# Substitutions in a minibinder against a Bacteroidota inclusion body protein

The target is an inclusion body protein from Bacteroidota, or possibly one domain of it: MSSVKTVMLAAASTPQTQIGIALDTAYLESLPPGTQPSTGIYMIDNRAQLGSKNEGQMELSTVCFAGDRVGWYLVPIDPTRGDTVQITGFNVSSGNVFAGSSGYPQPTTNLAYWIGRAVNAGSQTYQVQILLTDSSGSKYFINWDPYITCK

The starting minibinder is: MSLKELKKEFNPLIQFYNFLMGVINSSDDEEYDKKRFKAWGPILEKMVKSLLKALKENEDDEEVQKLIKKLDKILDDLYKLRQKFKNQ

Structure prediction before any mutation:
Amino acid sequence: MSSVKTVMLAAASTPQTQIGIALDTAYLESLPPGTQPSTGIYMIDNRAQLGSKNEGQMELSTVCFAGDRVGWYLVPIDPTRGDTVQITGFNVSSGNVFAGSSGYPQPTTNLAYWIGRAVNAGSQTYQVQILLTDSSGSKYFINWDPYITCK
Amino acid sequence: MSLKELKKEFNPLIQFYNFLMGVINSSDDEEYDKKRFKAWGPILEKMVKSLLKALKENEDDEEVQKLIKKLDKILDDLYKLRQKFKNQ
């Protein structure tokens, strides 16, 4: 499946801070293995009114409140290519916003949608790690480092 | 991609559209709304046009006809937003 399930939007536990990520899979799959992309990843959140910056960019700087559940989901820009997209993990060790087992981002049952909790105030980068699988089964591992500020 | 699989791509696209519109509609600041639309409008337009093109290859299916109508409405809404922000 090349698209993100929408379970998160229908649940009573809807994250207060939501981050949507659109992927240009054609471009990203054209890159040499291990390349850090400079484009093709477009992030948006629901916190621009709190001061989030770089809406639409891969270096989105999200602002959230301590205690927020923070949700991430992916969508391919061209849903007809037969690509699948999924988050495989995060590296949040550059700060303490997502500290502990209660804060660390966890997958949902479909792995296309992840939830963490902002447990500590502070600012940090974090790394998002994803897997793209094209219609022939080829796999592309990609990561990049957006920002979060927890008030 | 089978027609069944192609029809399933509609829901994630609609969720992303609703998310984008929710972000824009929660703001009282039209300058921020203009910036958000500039960043996200072209992306969403590409997603909608790609799915619409693929669905039109199956226009005799009644469910496909309904999905095409909804996608055309989204394009119309995006056009109206682009006109709203064009002269500001």

All structures and binding outcomes described here are computational predictions, not measurements.

(1) When E9→K is introduced into the starting design, predicted binding holds steady. On the binder's first helix, either side chain rests against target P79. Lysine adds a hydrogen bond to the backbone of target D83 without evident benefit, so the starting sequence remains the working design.

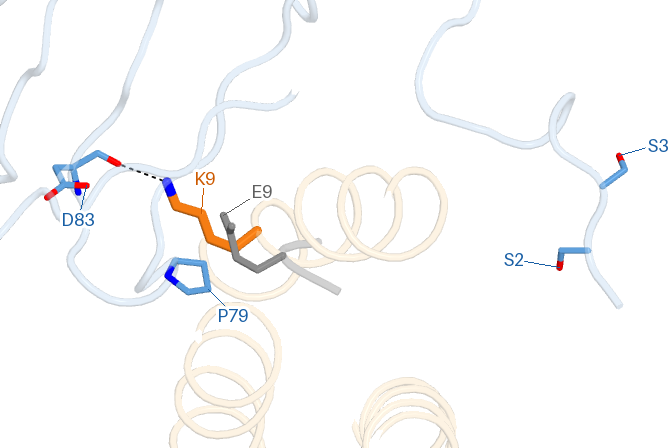
E9→K is shown near target P79 and D83, with the old side chain gray, the new one orange and target residues blue. In every panel, a dashed line is a polar contact in that particular model; the discussion ignores those that don't recur across predictions.

(2) Introducing N11→Q and Q15→M into the first helix brings a decline in predicted binding. Beforehand, N11 has no stable partner and Q15 lies against target L9. The variant cannot be placed reliably on the target, leaving the cause unclear, and both substitutions are dropped.

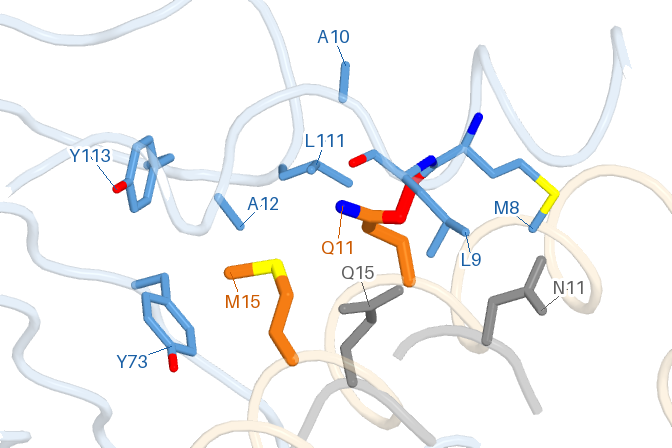
Q15→M and N11→Q are shown with target M8, L9 and Y73.

(3) The binder receives P12→N and W40→F, and the computed outcome is an improvement. First-helix position 12 makes no lasting contact either way. On the second helix, phenylalanine keeps tryptophan's contacts with target Y42, M43 and I44 and adds G56. The smaller ring may fit better, although its effect is not isolated. Both substitutions enter the working design.

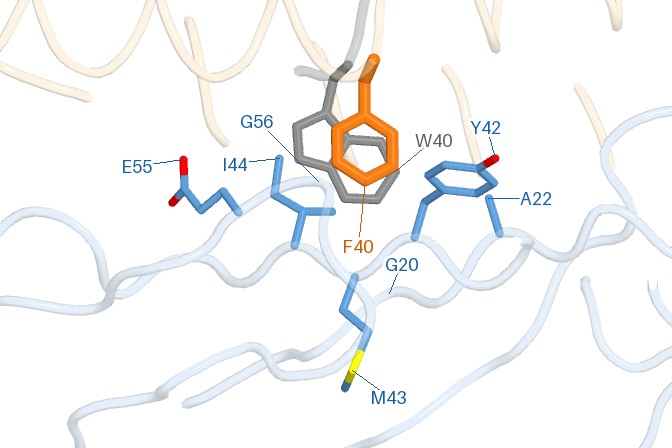
W40→F is shown among target Y42, M43, I44 and G56.

(4) The variant carrying M1→W, F16→V, R36→H and F40→W is predicted to bind worse. In the working design, terminal M1 meets target T80, first-helix F16 covers target A22, Y73 and V75, and second-helix R36 forms a salt bridge with target E55. Altering these while restoring the bulkier W40 yields no dependable binding geometry. No single substitution can be blamed, and none is kept.

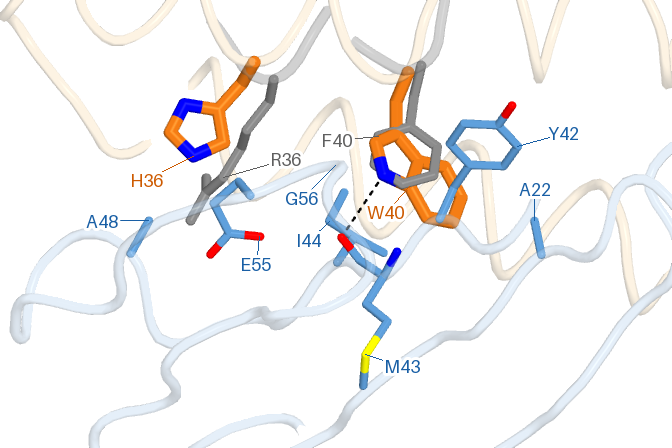
F40→W and R36→H are shown with target Y42, I44 and E55.

(5) On the modelled evidence, M47→Q is a large loss for binding. Methionine on the second helix lies against target V75 and I77, whereas the glutamine variant finds no convincing placement. A polar amide is probably costly to bury against these aliphatic side chains. M47 stays.

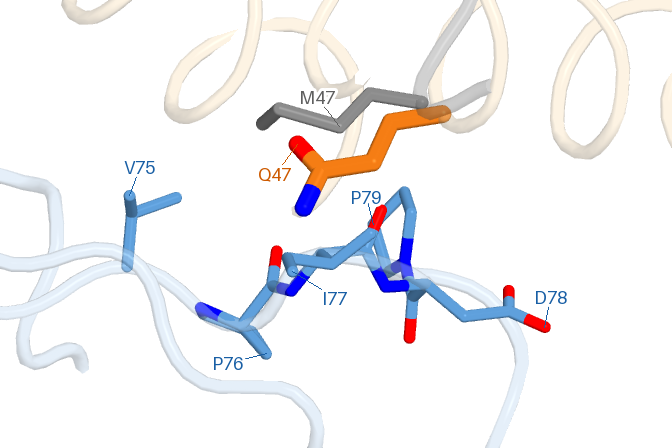
M47→Q is overlaid on the earlier design's pose, beside target V75 and I77.

(6) Consider K8→D with I43→K, which greatly worsens predicted binding and is discarded. First-helix K8 has no regular target partner, while second-helix I43 sits against target Y42 and I77. The variant's placement is uncertain, but a charge on that hydrophobic patch is the likelier cause.

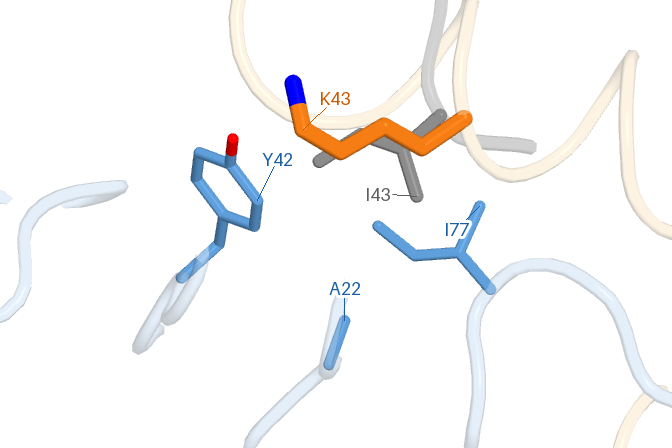
I43→K is shown with target A22, Y42 and I77.

(7) When Q15→Y, S26→E, D28→N and F40→Y are introduced, predicted binding declines. Y15 settles against target V7 and Y73, first-helix E26 grazes target Q49, and loop position 28 remains unengaged. Y40 keeps target I44 but loses Y42, M43 and G56, while binder F16 and R36 also lose contacts. The added hydroxyl at position 40 may be responsible. The working design is unchanged.

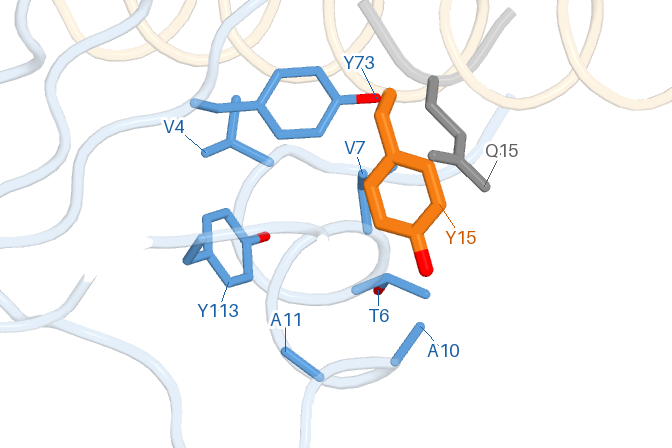
Q15→Y is shown with target V4, V7 and Y73.

(8) Introducing Q15→W and I43→W produces no appreciable shift in predicted binding. W15 reaches target M8 and Y73, and W43 adds target A22 to isoleucine's partners. However, the binder loses its R36 salt bridge, F16 leaves target Y73, and F40 leaves target Y42. The large rings seem to trade old contacts for new ones, and neither is retained.

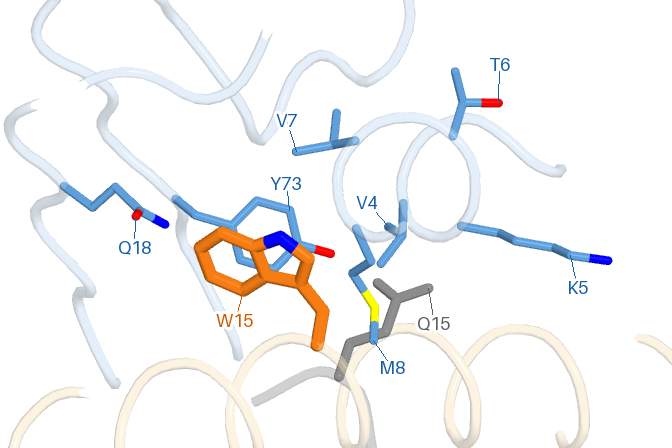
Q15→W is shown with target M8 and Y73.

(9) The binder receives Q15→N and R36→I, and the computed outcome is essentially no change. N15 loses glutamine's faint contact with target V4 and V7. I36 still lies against target I44 and E55 but cannot form the salt bridge, suggesting that this charge pair is dispensable. Neither substitution is adopted.

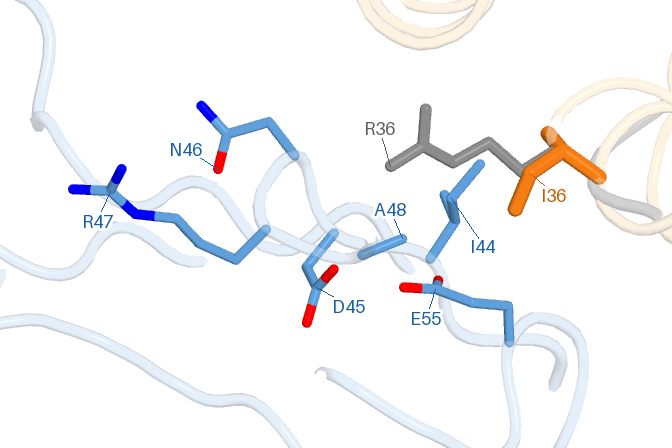
R36→I is shown with target I44 and E55.

(10) The A39→V variant is predicted to bind far better, and it becomes the working design. On the second helix, alanine skims target E55 and G56, while valine skims target Y42 and G56. Binder A54 also loses target T80. The branched side chain may fill space beside binder F40, but such light contacts do not explain the size of the gain.

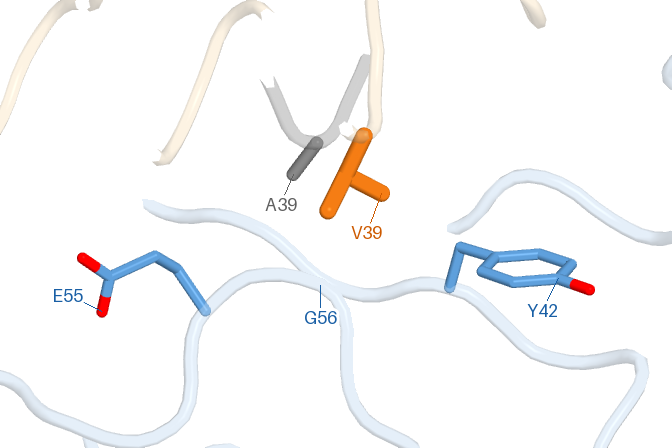
A39→V is shown with target Y42, E55 and G56.

(11) Taken together, V23→A, S27→M, D28→Y and S50→N are a large loss for predicted binding. First-helix V23 fits against target I44, D45 and N46, whereas alanine only brushes I44 and D45. In the loop, M27 gains target A48 and Q49 while Y28 has no stable partner, and second-helix N50 meets target D78. The binder shifts on the target, making the cause hard to assign. The set is rejected.

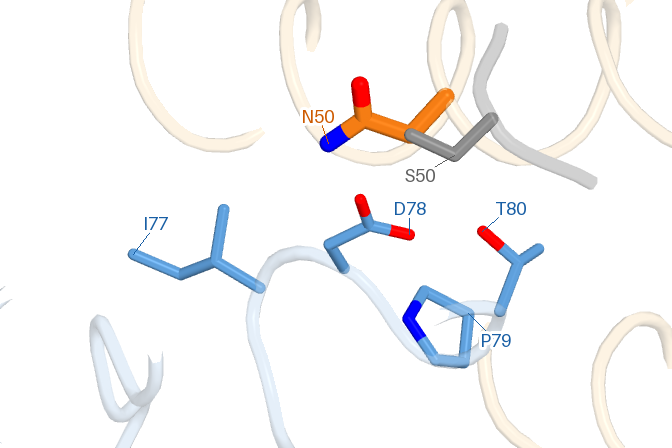
S50→N is shown with target D78, P79 and T80.

(12) Consider Q15→K with F40→Y, which sharply worsens modelled binding. Position 15 exchanges glancing contacts with target V4, M8 and Y73 for an equally slight one with L111. As in step 7, Y40 holds target I44 but loses Y42 and G56. This again suggests a poorly tolerated hydroxyl, although the lysine may contribute. Neither is kept.

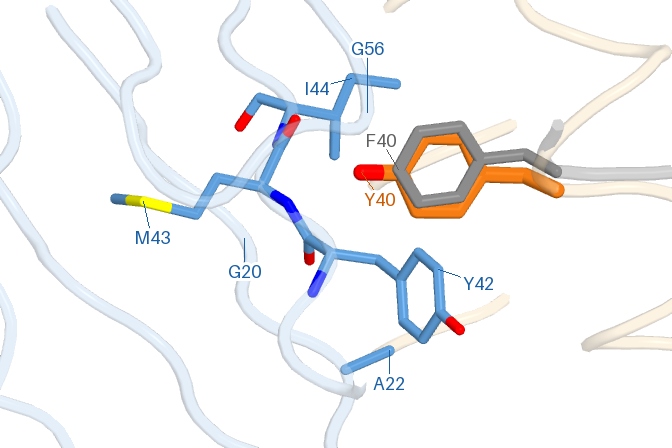
F40→Y is shown with target Y42, I44 and G56.

(13) When N18→H, L20→V, S27→L and E59→K are introduced, predicted binding improves. On the first helix, H18 gives up a marginal contact with target K5, and V20 preserves leucine's contact with target I44. In the loops, K59 is unengaged like the glutamate before it, while L27 rests on target A48 and Q49, where serine only grazed Q49. This added nonpolar surface is a plausible but unproven source of the gain. All four are carried forward.

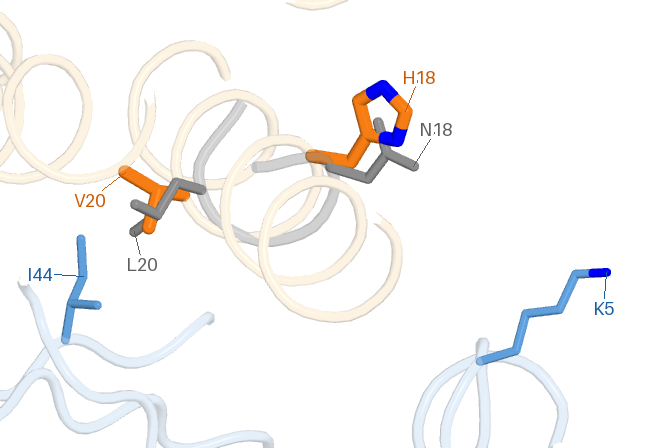
N18→H and L20→V are shown with target K5 and I44.

(14) Introducing Q15→K, F16→Y, M47→A and L51→F brings a steep decline in predicted binding. K15 leaves target Y73, which Y16 picks up in place of target G20. A47 loses target V75 and scarcely reaches I77, and binder E9, V20 and K46 also lose contacts. Second-helix F51 sits more firmly on target P79 and T80, but perhaps cannot offset the missing methionine. The working design stands.

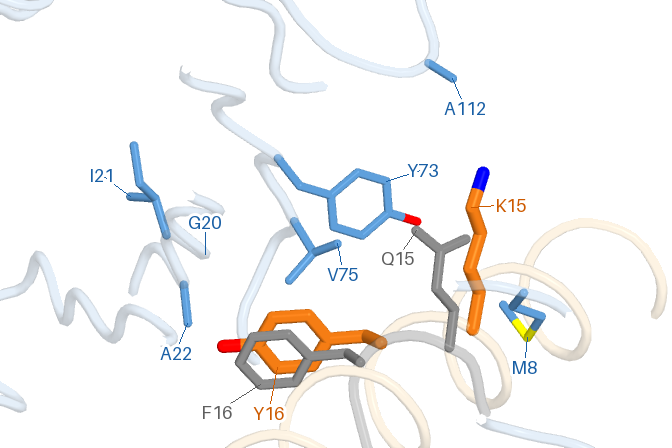
F16→Y and Q15→K are shown with target M8, A22, Y73 and V75.

(15) The binder receives N12→E and M47→Q, and the computed outcome is a large decline. Position 12, previously just touching target V4, now makes a backbone hydrogen bond with target Y73 and meets N110. Q47 abandons target V75 and I77 for P79, and the binder shifts, losing contacts at F16, V23 and R36. As in step 5, position 47 appears to need a hydrophobic side chain. Both substitutions are dropped.

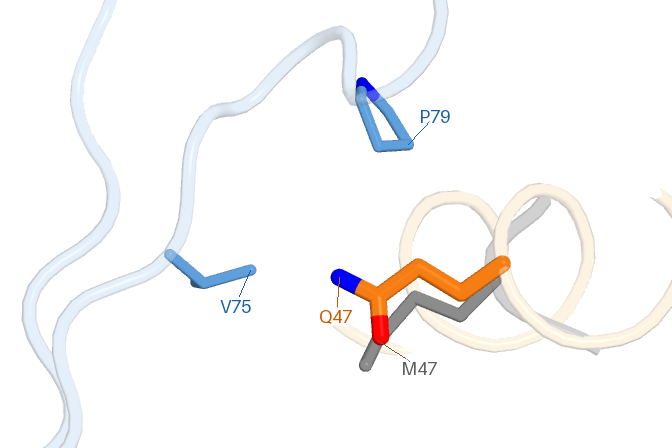
M47→Q is shown near target V75 and P79, with the old binder overlaid on the new pose.

(16) The variant with Q15→D and V23→S is expected to bind about equally, and is not adopted. D15 trades target Y73 for contact with K5 and hydrogen bonds to S3 and the T6 backbone. S23 keeps target I44 and hydrogen-bonds to the D45 backbone. These polar interactions may balance lost packing, including that of binder M47 against target V75.

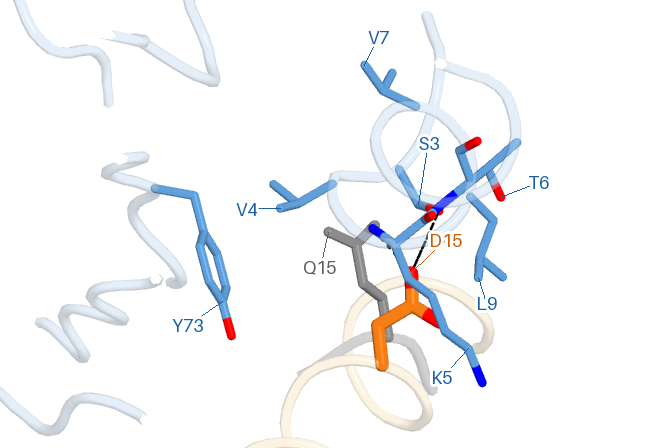
Q15→D is shown with target S3, K5, T6 and Y73.

(17) As modelled, E9→L with Q15→L is neutral for binding. Binder L9 keeps target P79 and adds T80, while L15 leaves target Y73 and only brushes target L9. Binder F19 also loses target I44. Extra hydrophobicity here seems to offer no net benefit, and neither substitution is kept.

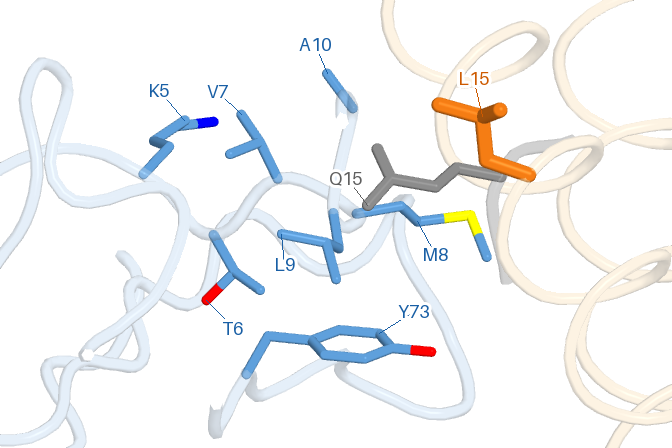
Q15→L is shown with target L9 and Y73.

The best design overall comes from step 13 and is predicted to bind far better than the start, with a confidently modelled interface. It carries P12→N, N18→H, L20→V, S27→L, A39→V, W40→F and E59→K.

Its sequence is: MSLKELKKEFNNLIQFYHFVMGVINSLDDEEYDKKRFKVFGPILEKMVKSLLKALKENKDDEEVQKLIKKLDKILDDLYKLRQKFKNQ

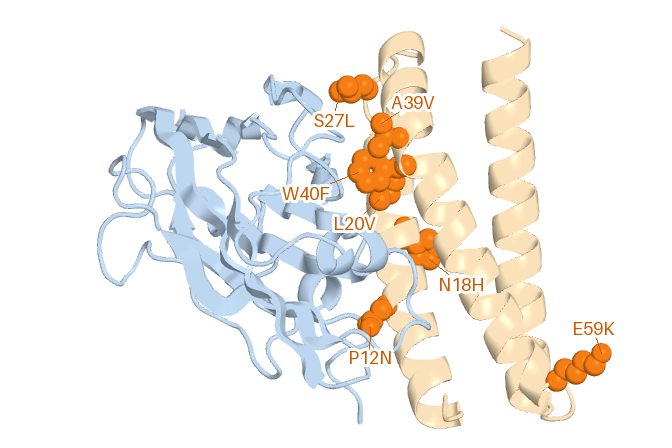
The final complex is shown with the target pale blue, the binder pale orange and side chains that differ from the start as orange spheres.

The predictions favor a binder that lays a hydrophobic face across the target's strands. On the first helix, aromatic F16 covers target G20, A22 and V75, while F19, V20 and V23 gather around target I44. On the second, F40 covers target Y42, M43, I44 and G56, I43 meets target Y42 and I77, and the long, nonpolar M47 spans target V75 and I77. Valine in place of alanine at position 39 is the clearest individual gain. Phenylalanine at 40 and leucine at 27, beside target A48 and Q49, are favored as parts of combined substitutions.

The predictions disfavor glutamine at binder position 47 most directly. Combined substitutions also argue against alanine at 47 or 23, lysine at 43 or 15, and tyrosine at 40. Positions 9 and 36 appear more permissive, as does 15 for several other residues, and added hydrogen bonds or bulk bring no predicted advantage when they come at the expense of the central hydrophobic packing.